Minibinder design against a KaiC-like protein

The target was a KaiC-like domain-containing protein from the TACK group.

Target sequence: MTEIIPCTNEEVDRQFGGGIPFPTLMLIEGDHGTGKSALAAQFMKGFLNSDKKILCVTENTVKEYIENMKAITFNFSTAFLRNRLTIMPLHMYGVQWNREQSSYLLPVVGKYIGNSFKEHNCVVIDSLSLLTVFSDASRILEFFTQCKYLVARGMSIIITIHPEDIPPDLRMRVKGGVDVYLKLGSTNIGGKDVKTLKIVKLIGSKENTDSGFAFEVDMTFGIKIVPISMANA

Starting minibinder: DDDDDDDDDIDEDELEELVKKNAKKRVKEIKELFDLIIEVVDKNGDKSVTKEVEKSFQDDVDDYLSVAKELFKS

Computed backbone of the complex, before any changes:
């Protein structure tokens, strides 16, 4: 059964028809600096507020992750201490992987997520980029197929990627396999650079939604919606 | 271990024990991922990469424990 989970930011929730469907397979795509981690953190806050347990796979250390999230208004310290948020570092600096070894990292993460199914309601992978660098098309598709399987069993999975992580030939297959697909970018509106979010796909919403919005990541208020009339004036 | 945290009313002794239990559980979870990675690395037989993975595992454990201790004190 699909729930709608508010993210604790009413402006963002309105853009998604009240909140994020749960369980869901969500893909958040964007370049560096487009707000992928901030958006994922906003949804994580909503899930934690709805008593979901989260496994967050990160390329950062635990200390870095917690400090980086605090810097953009997301204080996960209590959730971390109470085991509501499990932060799992997957950083590869200092390890000299060859191509063959690197090609297996995506299956390893998939297997680990499957093994932890009972312990967590949601898995967030921020970012999948390192795991796809040396993965061929079949491994990428197998990973997303496994994610769909886990979602069908009641787990939500949120994945952030950079645009180049998924080969162009696979994008239609990956888009067809996810439930929610958000594309982040930036644009210049009225002489100011703002971040943008396009809702490419949103299965499980109970309301019609707009196709996207502009926003900022404010160091004091978190994600702020930039009004369309103001952005387009 | 079926201890659910009450919201704002958990006393300090219960919180300290929960943090210790959670840290032990997180070390186990890191080890599970490490073991899966080692299975992949061993297929290549590269001893230097295996040593680097073992060091990364130990660094991750140290980071978890240090952060948990630091956050509990604050």
């Amino acid at each position: 059964m699909t729930e709608i989970i508010p993210c604790t930011n009413e402006e963002v929730d309105r853009q998604f028809g009240g909140g994020i469907p749960f369980p869901t397979l969500m893909l958040i795509e964007g370049d560096h600096g487009t707000g992928k981690s901030a958006l994922a953190a906003q949804f994580m806050k909503g899930f934690l507020n709805s008593d979901k347990k989260i496994l967050c796979v990160t390329e950062n250390t635990v200390k870095e992750y917690i400090e980086n999230m605090k810097a953009i208004t997301f204080n996960f310290s209590t959730a971390f201490l109470r085991n509501r948020l499990t932060i799992m570092p997957l950083h590869m600096y200092g390890v000299q992987w060859n191509r063959e070894q690197s090609s297996y990292l995506l299956p390893v993460v998939g297997k680990y997520i499957g093994n932890s199914f009972k312990e967590h309601n949601c898995v967030v992978i921020d970012s999948l980029s390192l795991l796809t660098v040396f993965s061929d098309a079949s491994r990428i598709l197998e990973f997303f197929t496994q994610c769909k399987y886990l979602v069908a069993r009641g787990m939500s999975i949120i994945i952030t990627i950079h645009p180049e992580d998924i080969p162009p030939d696979l994008r239609m297959r990956v888009k067809g396999g996810v439930d929610v697909y958000l594309k982040l970018g930036s644009t210049n509106i009225g002489g100011k650079d703002v971040k943008t979010l396009k809702i490419v796909k949103l299965i499980g919403s109970k309301e019609n939604t707009d196709s996207g919005f502009a926003f900022e990541v404010d160091m004091t208020f978190g994600i702020k919606i930039v009004p369309i009339s103001m952005a387009n004036a | 271990d079926d201890d659910d945290d009450d919201d704002d009313d958990i006393d300090e002794d219960e919180l300290e024990e929960l943090v210790k239990k959670n840290a032990k559980k997180r070390v186990k979870e890191i080890k599970e991922l490490f073991d899966l990675i080692i299975e992949v690395v061993d297929k290549n037989g590269d001893k230097s990469v295996t040593k680097e993975v073992e060091k990364s595992f130990q660094d991750d454990v140290d980071d978890y424990l240090s952060v948990a201790k630091e956050l509990f004190k604050s």

All structures and binding outcomes here came from computation, not from experiment.

Round 1 made the replacement N44→K in the binder's first helix, where the asparagine rested against target Q101. Relative to the parent (the best design so far, here the starting one), it was predicted to be neutral for binding. The lysine reached target E100 and Y104, forming a salt bridge and a hydrogen bond respectively. Exposed polar contacts compete with water, which may explain why these added so little. The parent was kept.

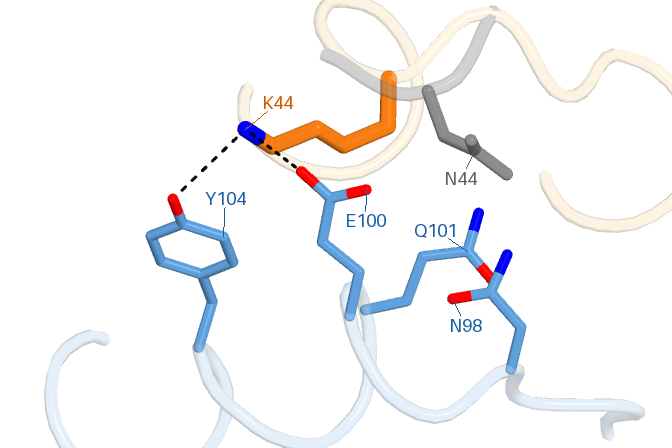
N44→K with target N98, E100, Q101 and Y104; the old side chain is gray, the new one orange and the target's residues blue. In every panel, a dashed line is a polar contact in that particular model; the text counts only contacts that most of the models share.

Round 2 tried D5→T in the binder's acidic N-terminal stretch, where D5 had no lasting contact with the target. In summary, the prediction was a neutral change. The threonine also stayed clear of the target, so there was presumably little to gain or lose, and D5 remained.

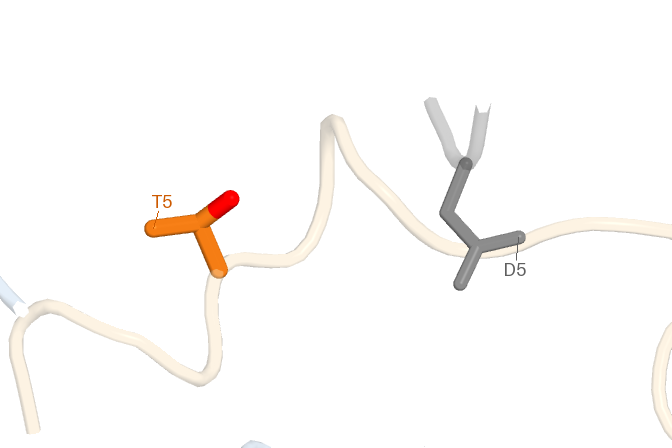
D5→T, with the old binder laid onto the new pose and no target residue near enough to draw.

Round 3 tested V49→I in the second helix, where the valine only grazed target V95, Q96, W97 and Q101. Predicted affinity was essentially unaltered. The isoleucine's extra carbon reached the ring of target W97, but this small hydrophobic addition was apparently not enough to matter, and the parent stood.

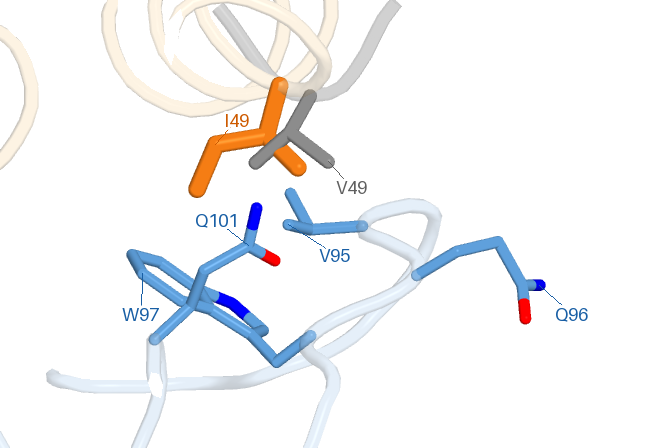
V49→I with target V95, Q96, W97 and Q101.

Round 4 introduced L18→Y in the first helix, at a leucine that made no consistent target contact. The replacement was predicted to be detrimental to binding relative to the parent. The complex could no longer be modelled with confidence, so no contacts were available to explain the result. L18 was retained.

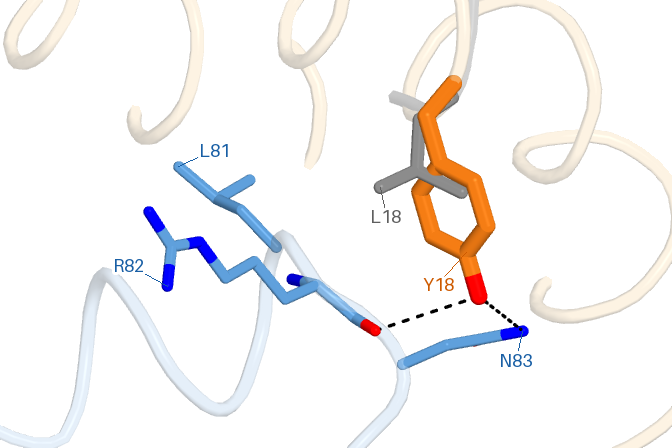
L18→Y with target L81, R82 and N83.

Round 5 paired R26→E with L71→K. In the first helix, R26 hydrogen-bonded to the backbone of target F80 and L85 and lay against F80 and N83. In the second, L71 sat on target S77, F80 and L81. The pair amounted to a predicted setback and was dropped. No reliable binding mode emerged. Glutamate cannot donate arginine's hydrogen bonds, and the lysine would have been near positively charged target K70, so either replacement could have been responsible.

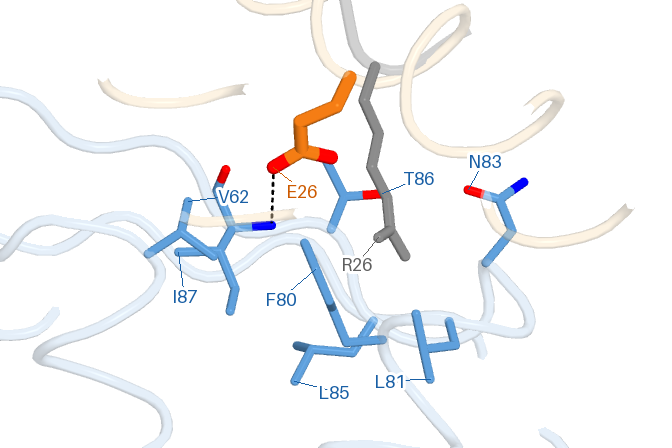
R26→E with target V62, F80, L81, N83, L85, T86 and I87.

Round 6 made L71→E alone, again replacing the leucine that lay on target S77, F80 and L81. Predicted affinity improved, and this design became the parent. The glutamate formed a salt bridge with target K70 and a hydrogen bond to S77 while packing against I66 and L81, and binder A68 now met target F80. The site mixes greasy and polar groups, and glutamate probably suited it by serving both with its short carbon chain and acidic tip.

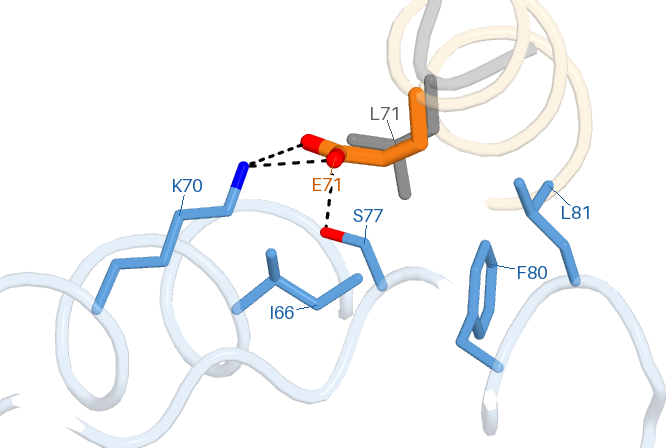
L71→E with target I66, K70, S77, F80 and L81.

Round 7 tried D59→I in the second helix, where the aspartate had no stable target contact. Against the new parent, it was predicted to weaken binding and was not kept. The isoleucine found no partner either. Binder Y64 and V67 gained contact with target L81, but binder N22 and R26 lost contacts with target N83, and binder I30 came off target M88. The effect seemed indirect, and the contacts did not reveal its cause.

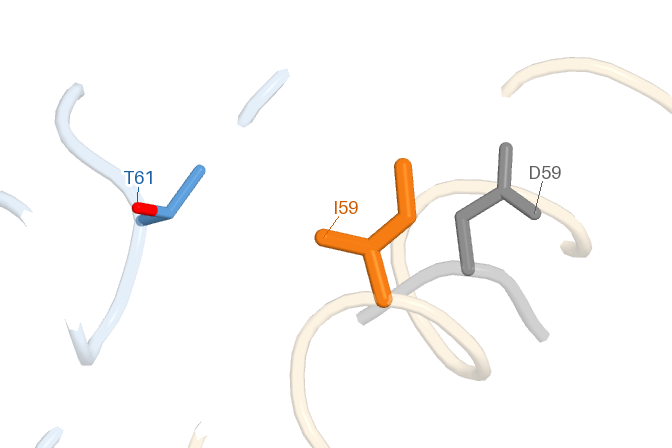
D59→I with target T61.

Round 8 tested E71→Y, replacing the glutamate that bonded to target K70 and S77 and touched I66 and L81. This was a predicted setback, so E71 stayed. The model gave no dependable placement of the binder. Tyrosine could not supply the salt bridge and may have been too bulky. Together with the leucine and lysine results, this suggested a preference for negative charge beside target K70.

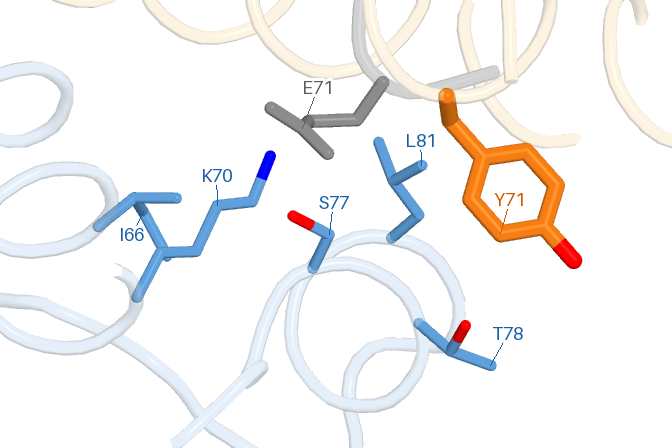
E71→Y with target I66, K70, S77, T78 and L81.

Round 9 combined E29→L, F34→Y and V40→A, all in the first helix. E29 hydrogen-bonded through its backbone to target Y112 and sat near the like charge of target E119. F34 had no regular target contact, and V40 lay on target Y104 and V108. Predicted affinity improved greatly, and all three were carried forward.

Binder L29 kept the backbone bond without the acidic charge, Y34 settled against target M92, and A40 only brushed target V108. Elsewhere, binder D63 gained packing on target V62, while binder D60 lost it on target P89 and H91. Relief of charge repulsion and the new aromatic contact were both plausible contributors, but no replacement was tested alone.

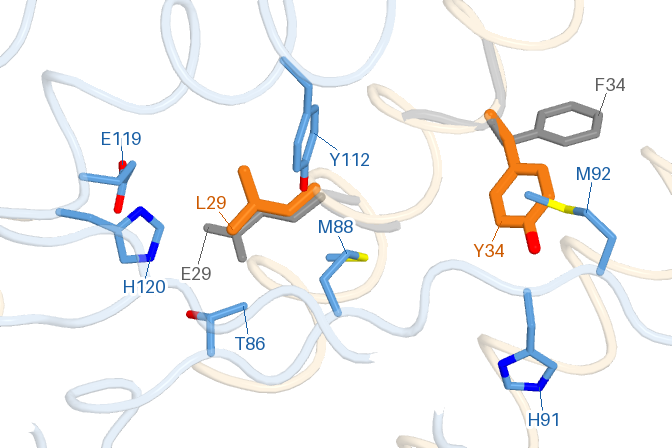
E29→L and F34→Y with target T86, M88, H91, M92, Y112, E119 and H120.

Round 10 brought together Y34→V, D46→H and D59→M. In the parent, Y34 touched target M92, D46 in the loop between the helices touched target Q101, and D59 now touched target Y93. The set was predicted to be strongly detrimental to binding and was discarded. Binder V34 and M59 kept their partners, but H46 lost contact and the binder shifted on the target. Despite some new contacts, binder V19 left target L81 and binder N22 lost its hydrogen bonds to target N83. That rearrangement may have caused the loss, though it could not be traced to one replacement.

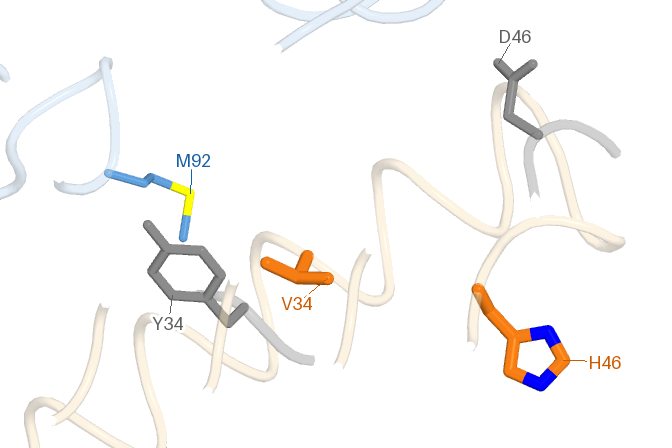
D46→H and Y34→V with target M92, the old binder laid onto the new pose.

Round 11 made A68→N in the second helix, where the alanine sat against target F80. The prediction came out as a neutral change. The asparagine kept that contact, and binder R26 gained a hydrogen bond to the backbone of target N83. The position apparently had room for an amide but offered it no polar partner. A68 stayed.

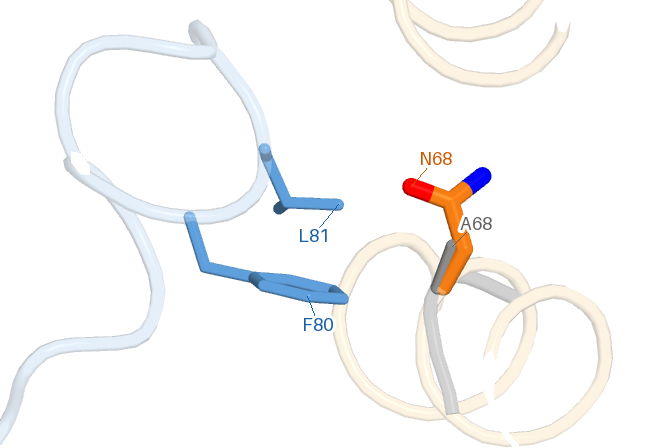
A68→N with target F80 and L81.

Round 12 paired R26→K with D59→K. R26 packed against and hydrogen-bonded to target N83 and T86, while D59 lay on target Y93. Predicted affinity was compromised, and the parent was retained. Both lysines kept those contacts, yet binder N22 lost its backbone bond to target N83 and binder D63 lost its hold on target V62. Since replacing D59 alone had already scored poorly, the loss could not be pinned on the missing arginine.

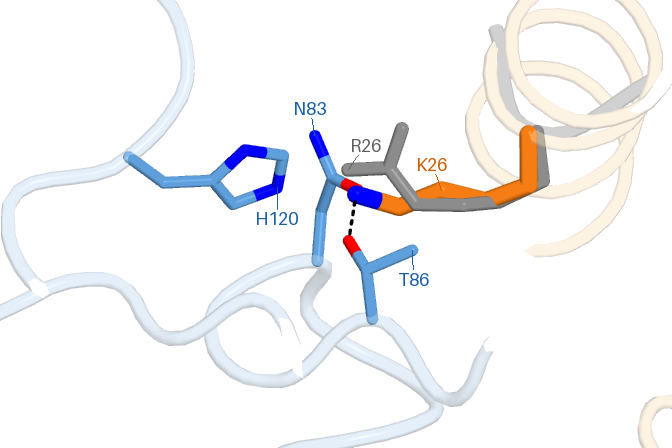
R26→K with target N83, T86 and H120.

Round 13 tried N22→Q with D46→Q. N22, in the first helix, hydrogen-bonded to the backbone of target L81 and both bonded to and packed against N83. D46 touched target Q101. The pair was predicted to be neutral for binding relative to the parent and was not adopted. Binder Q22 kept only its backbone bond to target N83, and binder V19 lost target L81, whereas Q46 gained hydrogen bonds to target E100 and Y104. Losses at one site may have offset gains at the other.

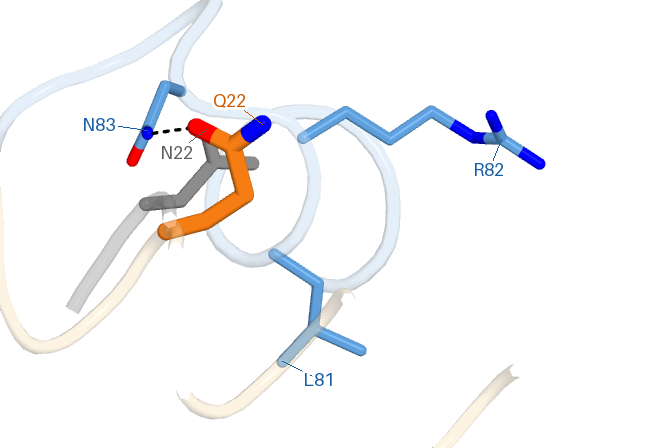
N22→Q with target L81, R82 and N83.

Round 14 tested D63→F in the second helix, where the aspartate hydrogen-bonded to the backbone of target V62 and K63 and touched V62. The result was a large predicted setback, and D63 was kept. The ring packed against target V62, K63, I66 and F80 but could not make the hydrogen bonds. The binder shifted, its N22 and R26 lost bonds to target N83, and its K25 came near the like charge of target K53. A carboxylate is a good acceptor for exposed backbone NH groups, and extra hydrophobic contact apparently could not take its place.

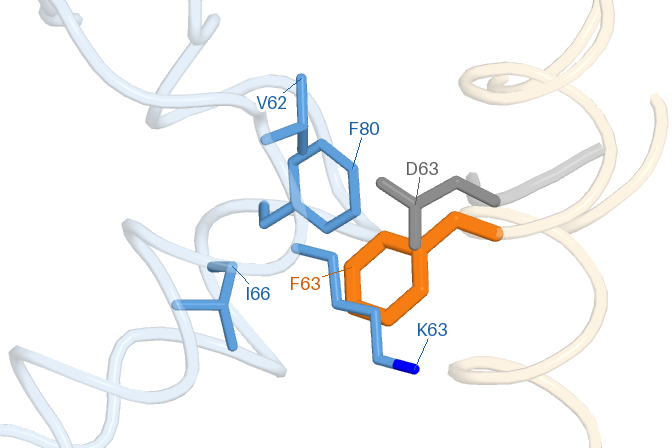
D63→F with target V62, K63, I66 and F80, the old binder laid onto the new pose.

Round 15 combined D6→N and L36→A. D6, near the N-terminus, formed a salt bridge with target R82, and L36 in the first helix lay on target K111 and Y112. Predicted affinity fell, so neither was kept. Binder N6 made only glancing contact with target R82, as did A36 with target V108, and binder N22 and R26 again lost bonds to target N83. Removing the charge, shrinking the hydrophobic side chain, or both could have accounted for the decline.

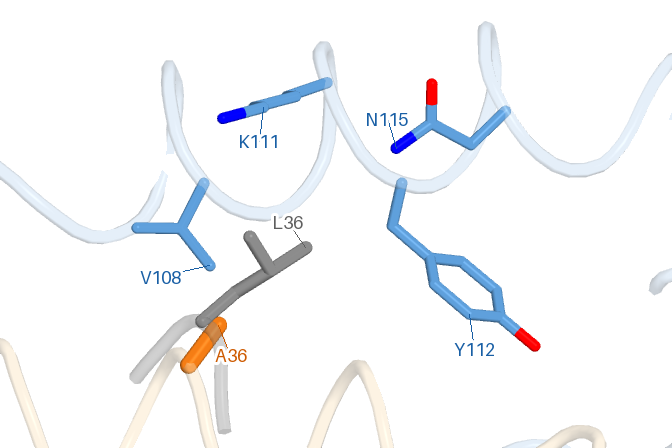
L36→A with target V108, K111, Y112 and N115.

Round 16 paired D7→Q with V49→I. In the parent, D7 just brushed target R82 and V49 just brushed target Q101. Together they were predicted to be beneficial for binding, and the design became the parent. Binder Q7 had no persistent target contact, while I49 packed against target W97 and Q101. That packing may have helped, but V49→I had been neutral in round 3, so the gain could have depended on Q7 or on the replacements adopted since.

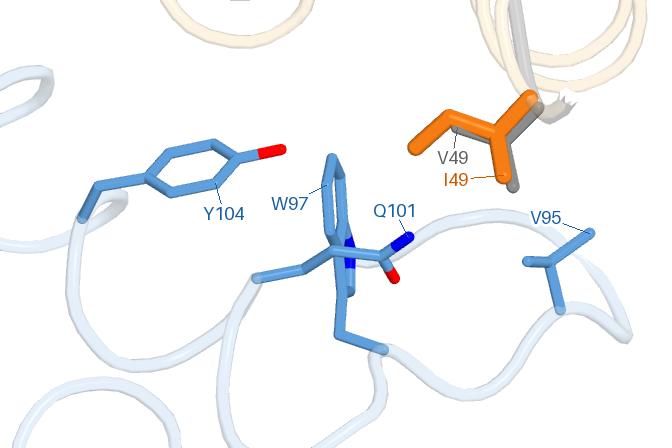
V49→I with target V95, W97, Q101 and Y104.

Round 17 made N22→F and D59→I. N22 hydrogen-bonded to target L81 and N83 and packed against N83, while D59 had no firm target contact in this parent. The pair was a large predicted setback and was dropped. Binder F22 lay on target L81 without any of the hydrogen bonds, and I59 touched target Y93. Binder E70 also lost its salt bridge with target K63, and binder E71 came off target I66. Losing the asparagine's bonds plausibly added to the cost already seen for D59→I alone.

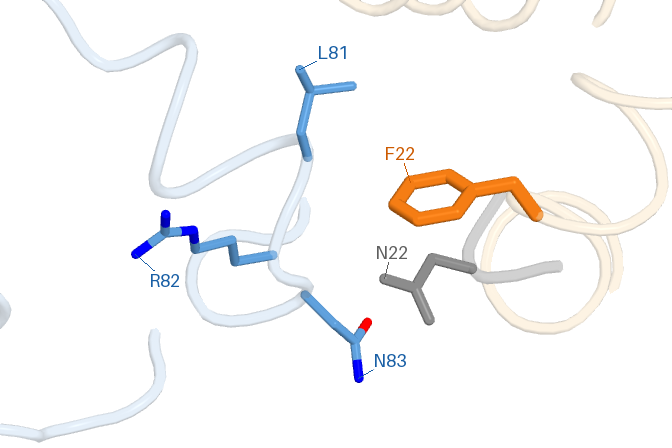
N22→F with target L81, R82 and N83.

Round 18 tried L36→M with D60→N. L36 rested on target K111 and Y112, and D60 in the second helix only skimmed target P89 and H91. Predicted affinity improved, and both were carried forward. Binder M36 extended its packing to target V108, while N60 packed against target P89 and Y93 and hydrogen-bonded to the H91 backbone. Binder Y34 gained bonds to the backbone of target P89 and H91, and binder I30 reached P89, although a few contacts were lost, including binder I49's with target W97. Methionine's flexible reach and asparagine's ability to donate a hydrogen bond may both have contributed, but they were not tested separately.

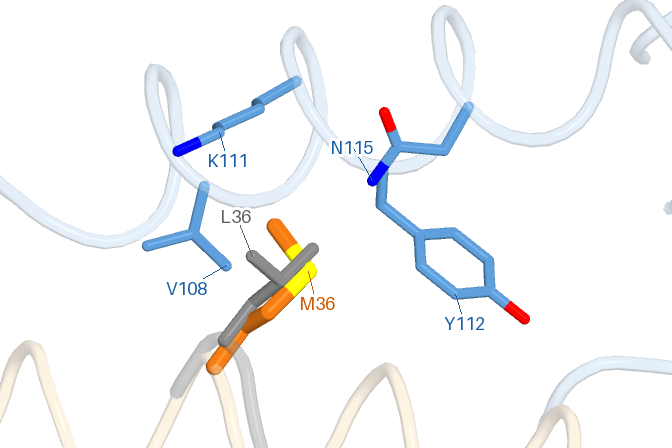
L36→M with target V108, K111, Y112 and N115.

The round 18 design was the best overall, with a confidently modelled interface and far better predicted binding than the start. It carried D7→Q, E29→L, F34→Y, L36→M, V40→A, V49→I, D60→N and L71→E.

Final minibinder: DDDDDDQDDIDEDELEELVKKNAKKRVKLIKELYDMIIEAVDKNGDKSITKEVEKSFQDNVDDYLSVAKEEFKS

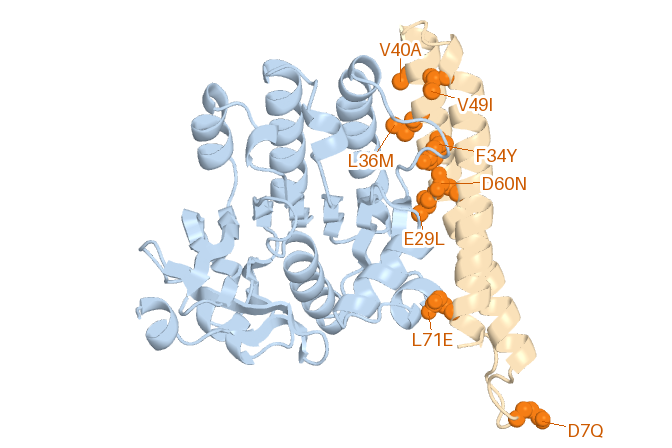
The final complex, with the target pale blue, the binder pale orange and side chains that differ from the start shown as orange spheres.

Overall, the predictions favored a hydrophobic face with well-placed polar groups around it. Binder I30, L33, M36 and I37 covered target M88, P89, W97, L105, V108 and Y112, while binder Y64, V67 and A68 gathered around target F80. The clearest polar preferences, each supported by single replacements, were aspartate at binder position 63 against the target V62 and K63 backbone, and glutamate at 71 beside target K70 and S77. The best model also used binder N22 and R26 to hydrogen-bond around target N83 and T86, and binder Y34 and N60 to bond to the backbone of the target P89 to H91 stretch. An uncharged residue at binder position 29, near target E119, and a long hydrophobic one at 36 were favored too, though only as parts of combined changes.

The predictions argued against aromatic rings at binder positions 18, 63 and 71, and probably 22. They also favored leaving binder D59 alone, since every design that replaced it fared worse despite its sparse contacts. Extra contacts were not enough in themselves, and many of the poorer designs had loosened the binder's hydrogen bonds to target N83.